Minibinder variants against 2-C-methyl-D-erythritol 2,4-cyclodiphosphate synthase from Mesotoga

Target sequence: MRIRVGIGYDIHSIKPGDRGMYLGGVKVSDTFYLVGHSDGDALCHAIVDAILGSTSSGNIGISFPEDEKNRDRRSIEFLMEVAESIRGRWRILNVDAVVVIEKVRLAGFVSSITENVARALGIESEQVNVKPKSGNGSSPGFVQVHAVCLLEKVG

Starting binder sequence: QLFDAEEIRRQFAEQLPREAEKVKAQAKNEEQAEKFVKLFEEIMGEEFEDLMKFLEELQEELEAEQQ

Computed backbone of the complex, before any changes:
């Protein structure tokens, strides 16, 4: 067995305001923001969860607790850290994420988001797929992100 | 063979109900929980099948290179 699958999920409330909404480290709105301890970047959080889930069968967990130490950190930094934590043991083959959001159209940001996530993980953009979805009324005040990843064991 | 498809499907099937419980825990009531879980399971099923297709194509490419 050399392939592992991991599933990740995150949800954040959307509020009006000028703090900026960030997904994958990219600002996608000047008029809404995501509520959370960090920058509320649900895409980064869901991908971190997926990667940690795929590798934790050996009790290899990496915690990014919501404490004062992590309060000022951008969520894109968590992607870089999780990728570093698995370097030499696991290779990321693919990351797929569906972003369910109804208040902000993401189509014009998908390429930038994909490139930024890939760069943070140290993989190619072709290995990252970010797919916006409206949810047809199922997520009117939230961003929900559903992530799945495939990892290959190194050596 | 690069991967065991049945084993990967078993891993996904094992994880999905546990992740669904986390999704359900984010809901404020039973009606919202049902909507969140239904959406989660639908999306994950589609995305997982897309990733399985990616893996099958990768294995075919590697097998072609080894002959």
């Amino acid at each position: 067995m050399r392939i592992r699958v991991g599933i990740g999920y995150d949800i954040h409330s959307i509020k009006p305001g000028d703090r900026g909404m960030y997904l994958g480290g990219v600002k996608v709105s000047d008029t809404f923001y995501l509520v959370g301890h960090s920058d509320g970047d649900a895409l980064c959080h869901a991908i971190v969860d997926a990667i940690l889930g795929s590798t934790s069968s050996g009790n290899i967990g990496i915690s990014f607790p919501e404490d004062e130490k992590n309060r000022d950190r951008r969520s894109i930094e968590f992607l870089m850290e999780v990728a570093e934590s698995i370097r030499g043991r696991w290779r990321i083959l693919n990351v797929d994420a569906v972003v369910v959001i109804e208040k902000v159209r993401l189509a014009g940001f998908v390429s930038s988001i994909t490139e930024n996530v890939a760069r943070a993980l140290g993989i190619e953009s072709e290995q990252v797929n970010v797919k916006p979805k409206s949810g047809n009324g199922s997520s009117p005040g939230f961003v929900q992100v559903h992530a799945v990843c495939l990892l290959e064991k190194v050596g | 063979q690069l991967f065991d498809a049945e084993e990967i499907r078993r891993q996904f099937a094992e994880q999905l109900p546990r992740e669904a419980e986390k999704v359900k825990a984010q809901a404020k009531n039973e009606e919202q929980a049902e909507k969140f879980v239904k959406l989660f399971e639908e999306i994950m099923g589609e995305e997982f099948e897309d990733l399985m297709k990616f893996l099958e194509e990768l294995q075919e490419e590697l097998e072609a290179e080894q002959q």

All structures and binding outcomes here are computed predictions, and none comes from an experiment.

1. The first variant changes binder Q to K at position 26, a first-helix residue that rests against target I11. Predicted binding is about level with the baseline, the best design so far, which is replaced only when a variant improves on it. K26 keeps the I11 contact and adds a salt bridge to target D10. That charge pair may gain little because water competes for both partners.

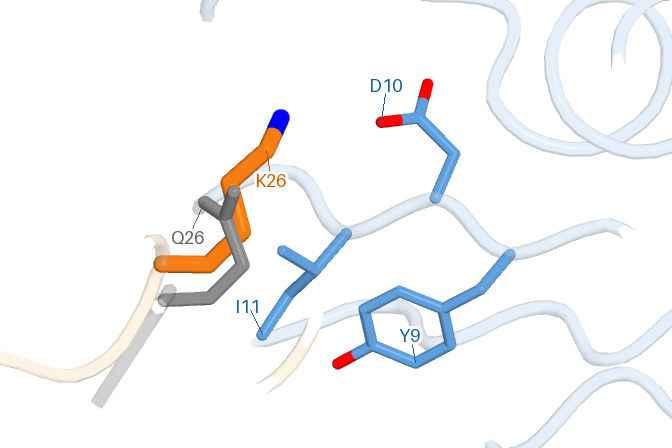
Q to K at position 26 beside target Y9, D10 and I11, with the old side chain gray, the new one orange and target residues blue. Dashes in these pictures mark polar contacts in a single prediction; the text counts only contacts that most of the models share.

2. Two mutations fall in the second helix: F to I at position 40 and E to N at position 47. F40 touches target I7 and H146, while E47 lies against target V98, pairs with K131 and sits near the like-charged D96. The variant is expected to be a much weaker binder. I40 no longer reaches I7. N47 touches target D96 and V148 and hydrogen-bonds to K131 and the H146 backbone, but the salt bridge is gone. Either loss could be responsible.

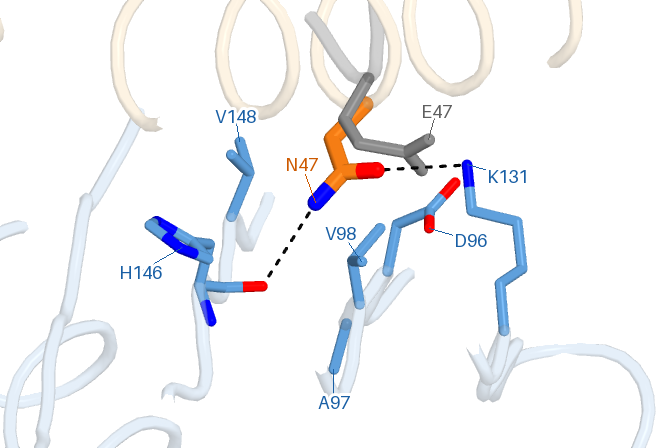
E to N at position 47, with target D96, V98, K131, H146 and V148.

3. L becomes A at position 51, where the second helix covers target N94, D96, V148, C149 and L150. The mutation is expected to make little difference. Of those neighbors, A51 retains only L150, so the leucine seems to contribute less than its broad footprint suggests.

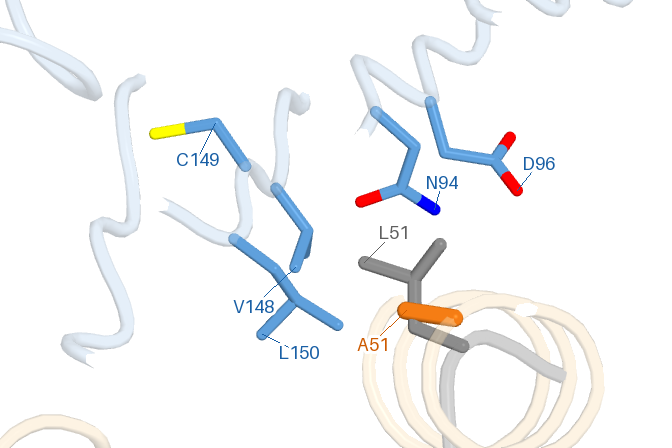
L to A at position 51, with target N94, D96 and V148 to L150.

4. This variant combines L to Q at position 2, a loop residue with no lasting target contact, and L to H at position 51, over target N94, D96 and V148 to L150. Together they are expected to hurt badly. Q2 stays off the target, and H51 keeps D96, V148 and L150, while binder F54 loses target N94. A polar ring may fit poorly against the hydrophobic V148 and L150, although its effect is not isolated.

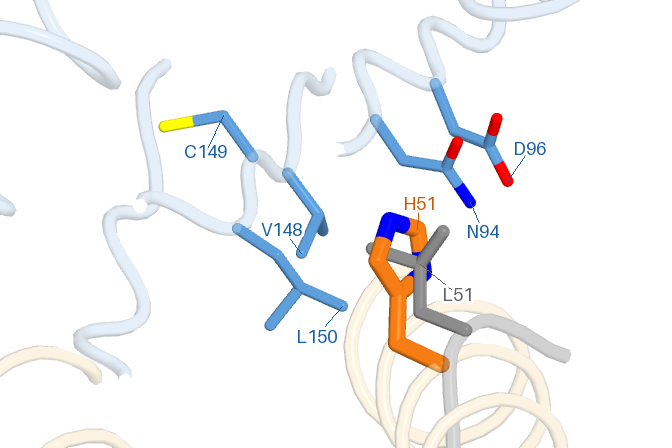
L to H at position 51, with target N94, D96 and V148 to L150.

5. F changes to T at position 36, a second-helix residue that leans on target I11 and Q144. A weaker binder is expected. T36 only grazes Q144 and loses I11, probably because the short, polar side chain cannot span the space the phenyl ring fills.

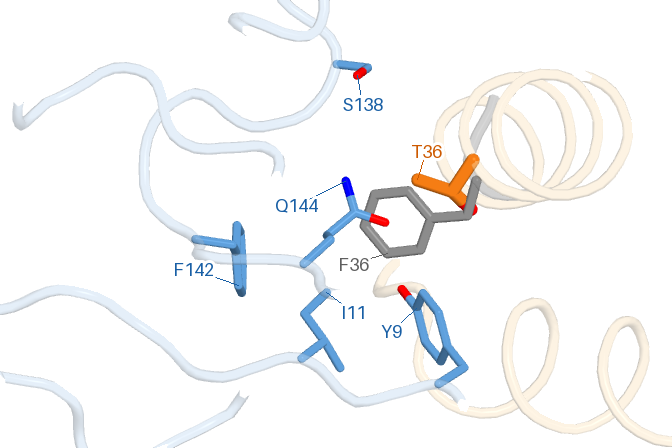
F to T at position 36, with target I11, F142 and Q144.

6. The mutation is I to R at position 43, where the second helix meets target V98, K133 and H146. It is expected to hurt severely. R43 still lies against K133 and H146 but gives up V98. Losing that hydrophobic contact while placing a positive charge beside the target's lysine is a likely cause.

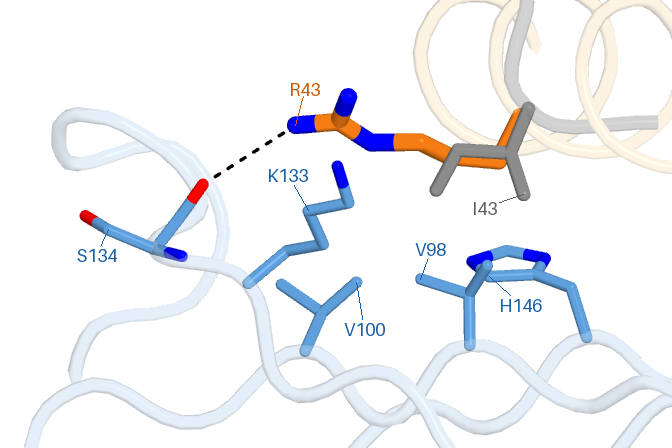
I to R at position 43, with target V98, K133 and H146.

7. Further along the second helix, F becomes L at position 54, replacing a ring that touches target N94. Predicted binding is essentially unchanged. L54 makes no persistent contact with the target, which suggests that the ring's contact with N94 is dispensable.

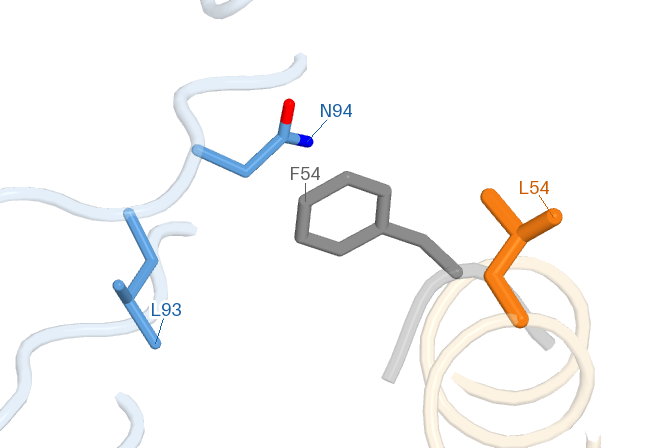
F to L at position 54, with target L93 and N94.

8. This variant carries M to K at position 44 and E to Y at position 47. M44 nestles against target I7, H146 and A147, and E47 touches target V98 and forms a salt bridge with K131. The result is expected to be a weaker binder. K44 drops out of the interface, while Y47 lies across target V98 and H146 to V148, and binder E46 pairs with target K133. Losing the methionine's packing may outweigh the new contacts, but the tyrosine could also be a poor fit.

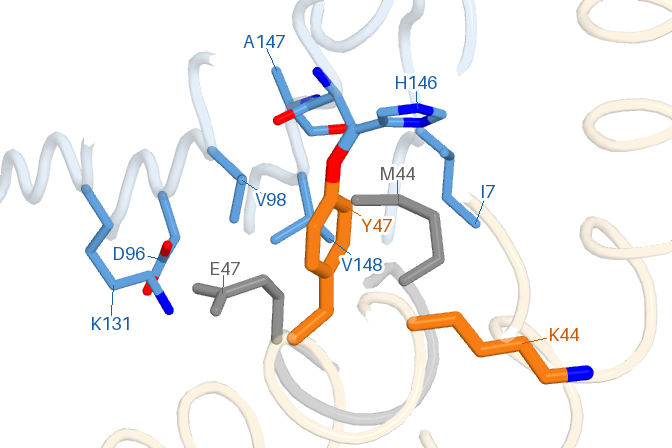
M to K at position 44 and E to Y at position 47, with target I7, V98, K131 and H146 to V148.

9. I changes to M at position 8, against target I3, and F changes to Y at position 36, against target I11 and Q144. The pair is expected to hurt greatly. M8 keeps I3, but Y36 only brushes target I11, S138 and F142. Binder Q11, L39 and D50 also lose their links to target I3, V100 and K131, respectively. The added hydroxyl may unseat the ring, though the methionine could share the blame.

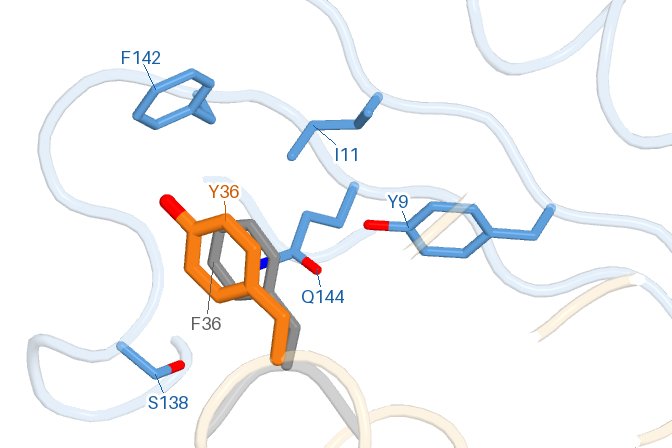
F to Y at position 36, with target I11, S138, F142 and Q144.

10. In the first helix, E becomes D at position 19, next to target I7. This shortening is expected to hurt. D19 still touches I7, and its carboxylate sits close to target D49. Repulsion is one possible reason, and aspartate is also less comfortable in a helix than glutamate.

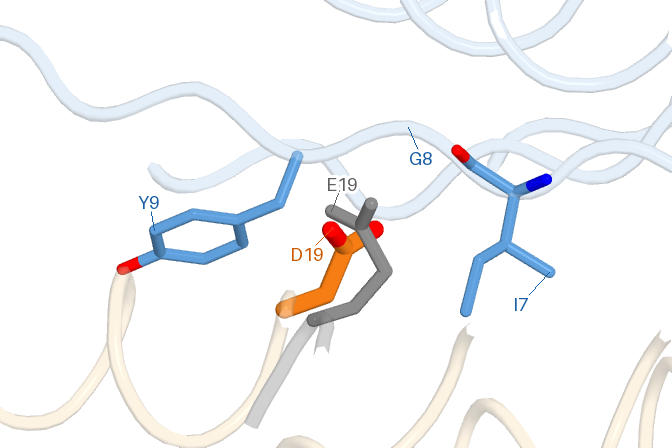
E to D at position 19, with target I7, G8 and Y9.

11. Q changes to L at position 26, the residue beside target I11. The variant is expected to bind about as well as the baseline. L26 reaches target Y9 as well as I11, but the extra hydrophobic contact appears to count for little, perhaps because it lies at the rim of the interface.

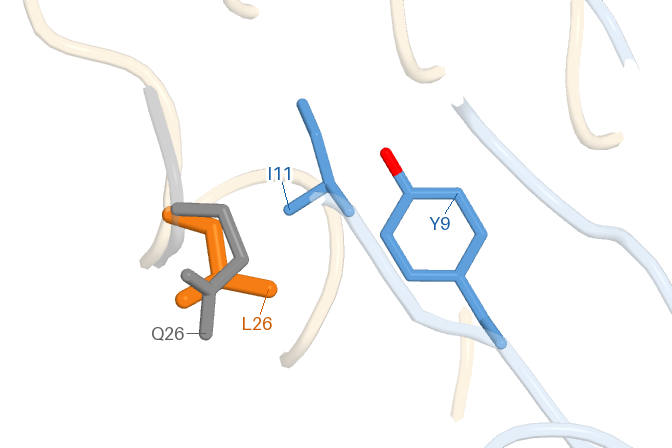
Q to L at position 26, with target Y9 and I11.

12. The mutations are L to F at position 51, which covers target N94, D96 and V148 to L150, and F to L at position 54, which touches target N94. A far weaker binder is expected. F51 holds only V148 and L150, and L54 scarcely reaches N94. Because the position 54 mutation is neutral alone in variant 7, suspicion falls on F51, whose rigid ring may be too bulky here.

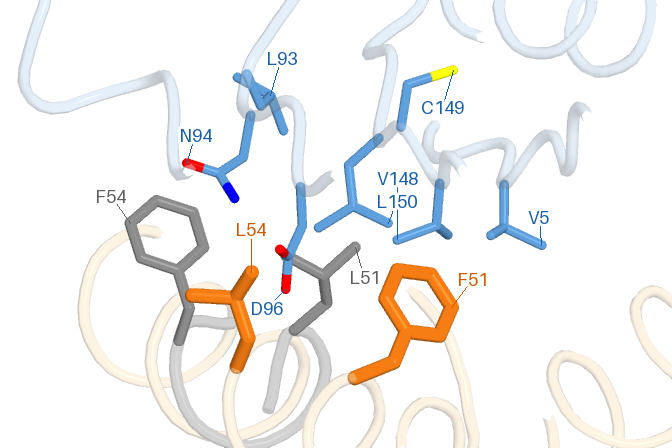
L to F at position 51 and F to L at position 54, with target N94, D96, V148 and L150.

13. Q becomes E at position 32, which only skims target F142, and F becomes Y at position 54, beside target N94. These are expected neither to help nor to hurt appreciably. E32 stays just within reach of F142, and Y54 has no stable contact. Both positions seem peripheral to binding.

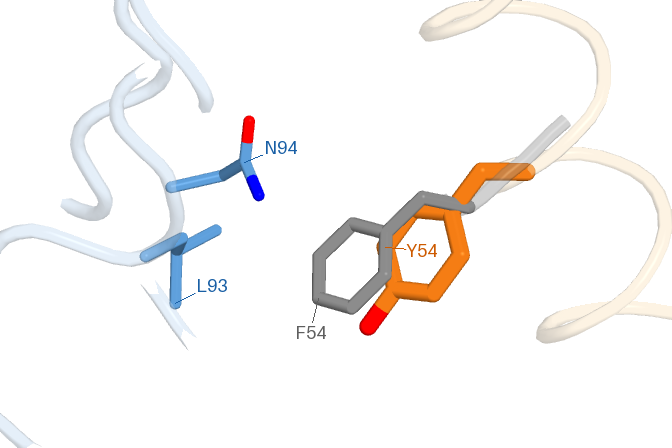
F to Y at position 54, with target L93 and N94.

14. V changes to F at position 23, where the first helix rests on target Y9. The variant is expected to be a much weaker binder. F23 keeps Y9 and extends to target I11, Q144 and H146, so added contacts alone do not explain the result. Binder F36 and F40 already occupy that surface, and another ring may crowd them.

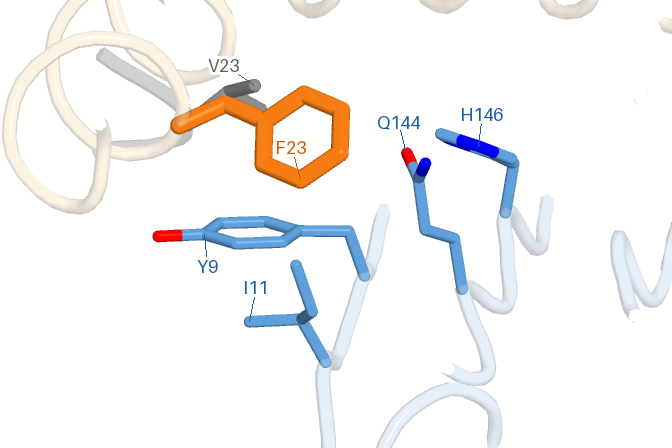
V to F at position 23, with target Y9, I11, Q144 and H146.

15. This variant pairs I to S at position 43, against target V98, K133 and H146, with L to W at position 51, against target N94, D96 and V148 to L150. The combination is expected to hurt. S43 retains only H146, while W51 reaches target V5 and hydrogen-bonds to N94. Binder I8, F36 and L39 lose target I3, Q144 and V100, respectively. The large indole may shift the binder, or the small serine may leave a gap.

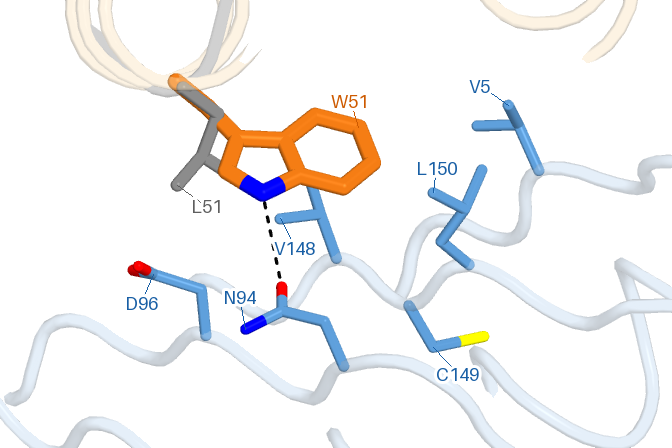
L to W at position 51, with the old binder laid onto the new pose beside target V5, N94, D96 and V148 to L150.

16. E becomes K at position 60, late in the second helix, where the binder has no regular target contact. No real change in binding is expected. K60 also stays clear of the target, so the reversed charge probably has little to act on.

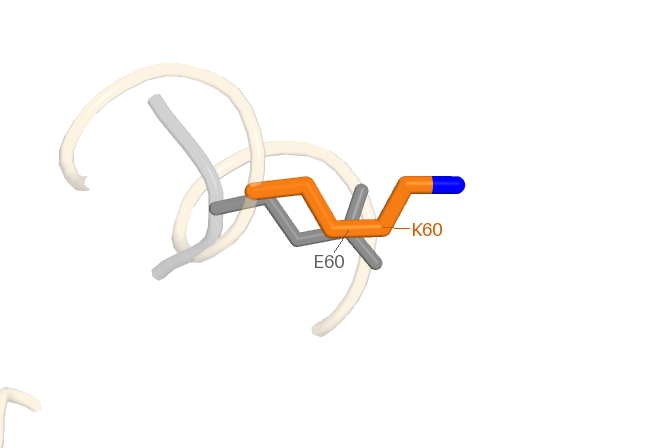
E to K at position 60, with no target residue near enough to be drawn.

17. The mutations are L to F at position 2, which has no lasting target contact, and E to L at position 47, which touches target V98, pairs with K131 and lies near D96. This variant is expected to be a stronger binder, and both mutations enter the baseline. F2 meets target I3, L47 settles against target D96, V98, H146 and V148, and binder E46 gains a salt bridge to target K133. Leucine plausibly suits the hydrophobic strand surface and removes a repulsion with D96, but its share cannot be separated from that of F2.

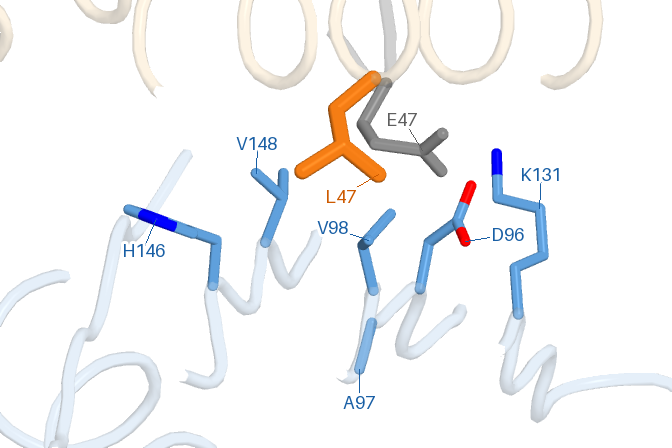
E to L at position 47, with target D96, V98, K131, H146 and V148.

18. Q changes to T at position 26, which in the new baseline touches target Y9 and I11. Predicted binding stays about the same. T26 keeps only I11. Like lysine and leucine before it, threonine is tolerated, suggesting that little depends on this side chain.

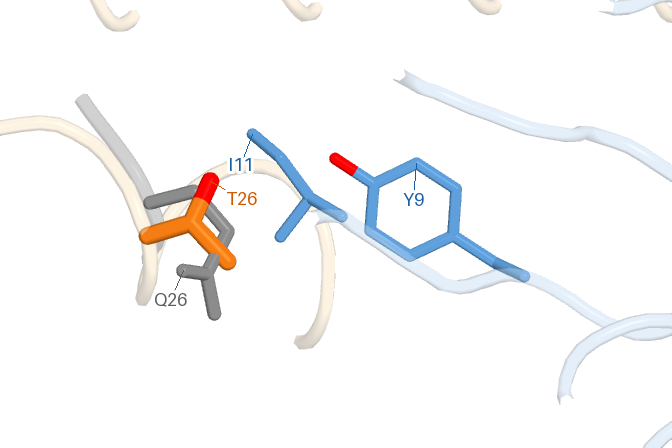
Q to T at position 26, with target Y9 and I11.

19. I becomes H at position 43, which in the baseline contacts target V98 and H146. The mutation is expected to help and is carried forward. H43 keeps both neighbors, reaches target K133 and hydrogen-bonds to H146. Unlike arginine or serine, histidine preserves the V98 contact, and being mostly uncharged, it probably adds its polar bond without repelling K133.

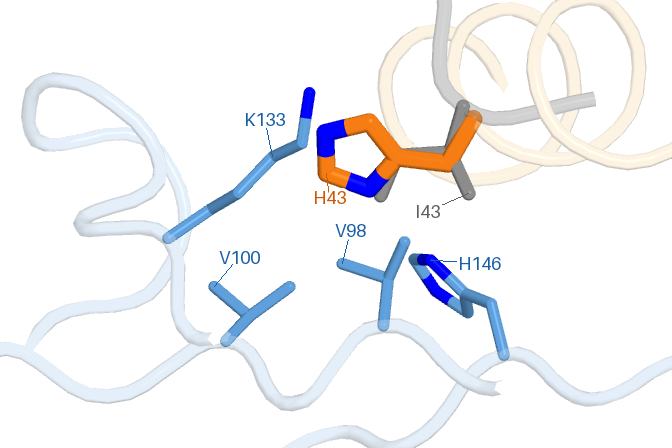
I to H at position 43, with target V98, V100, K133 and H146.

The best design overall is variant 19, which carries L to F at position 2, I to H at position 43 and E to L at position 47. It is expected to be a much stronger binder than the starting design, and its interface is modelled with confidence.

Final binder sequence: QFFDAEEIRRQFAEQLPREAEKVKAQAKNEEQAEKFVKLFEEHMGELFEDLMKFLEELQEELEAEQQ

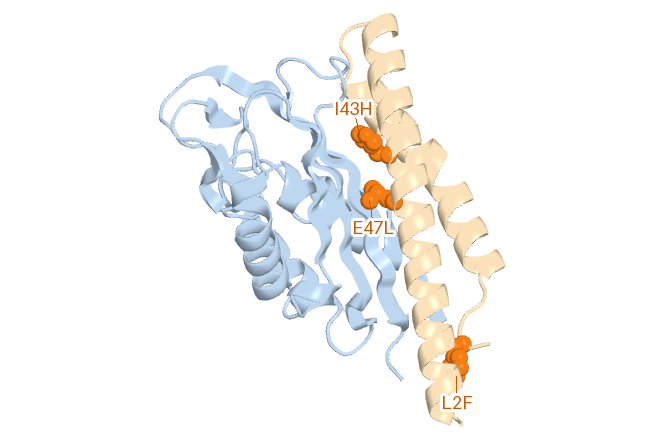
The final complex, with the target pale blue, the binder pale orange and side chains that differ from the start as orange spheres.

The predictions favor a binder that covers the target's strand surface with well-fitted, mostly hydrophobic side chains. On the second helix, that means phenylalanine at 36 against target I11 and Q144, and a compact hydrogen-bonding ring at 43 against target V98 and H146. F40 and M44 over target I7 and H146, L47 over target V98 and V148, and F2 near the target's N terminus also belong to the favored design, though each is tested only alongside another mutation. Binder E46 and D50 pair with target K133 and K131.

On the first helix, the predictions favor a small hydrophobic residue at 23 against target Y9, and glutamate over aspartate at 19. Binder Q11 and Q15 hydrogen-bond to the backbone of target I3, V5 and I7, but neither is mutated, so their importance is inferred from the structure.

Positions 26, 32, 54 and 60 tolerate the substitutions tried, and 51 accepts leucine or alanine. The predictions argue against arginine at 43, threonine at 36 and phenylalanine at 23. With less certainty, since these come in pairs of mutations, they also disfavor tyrosine at 36, lysine at 44 and rings at 51.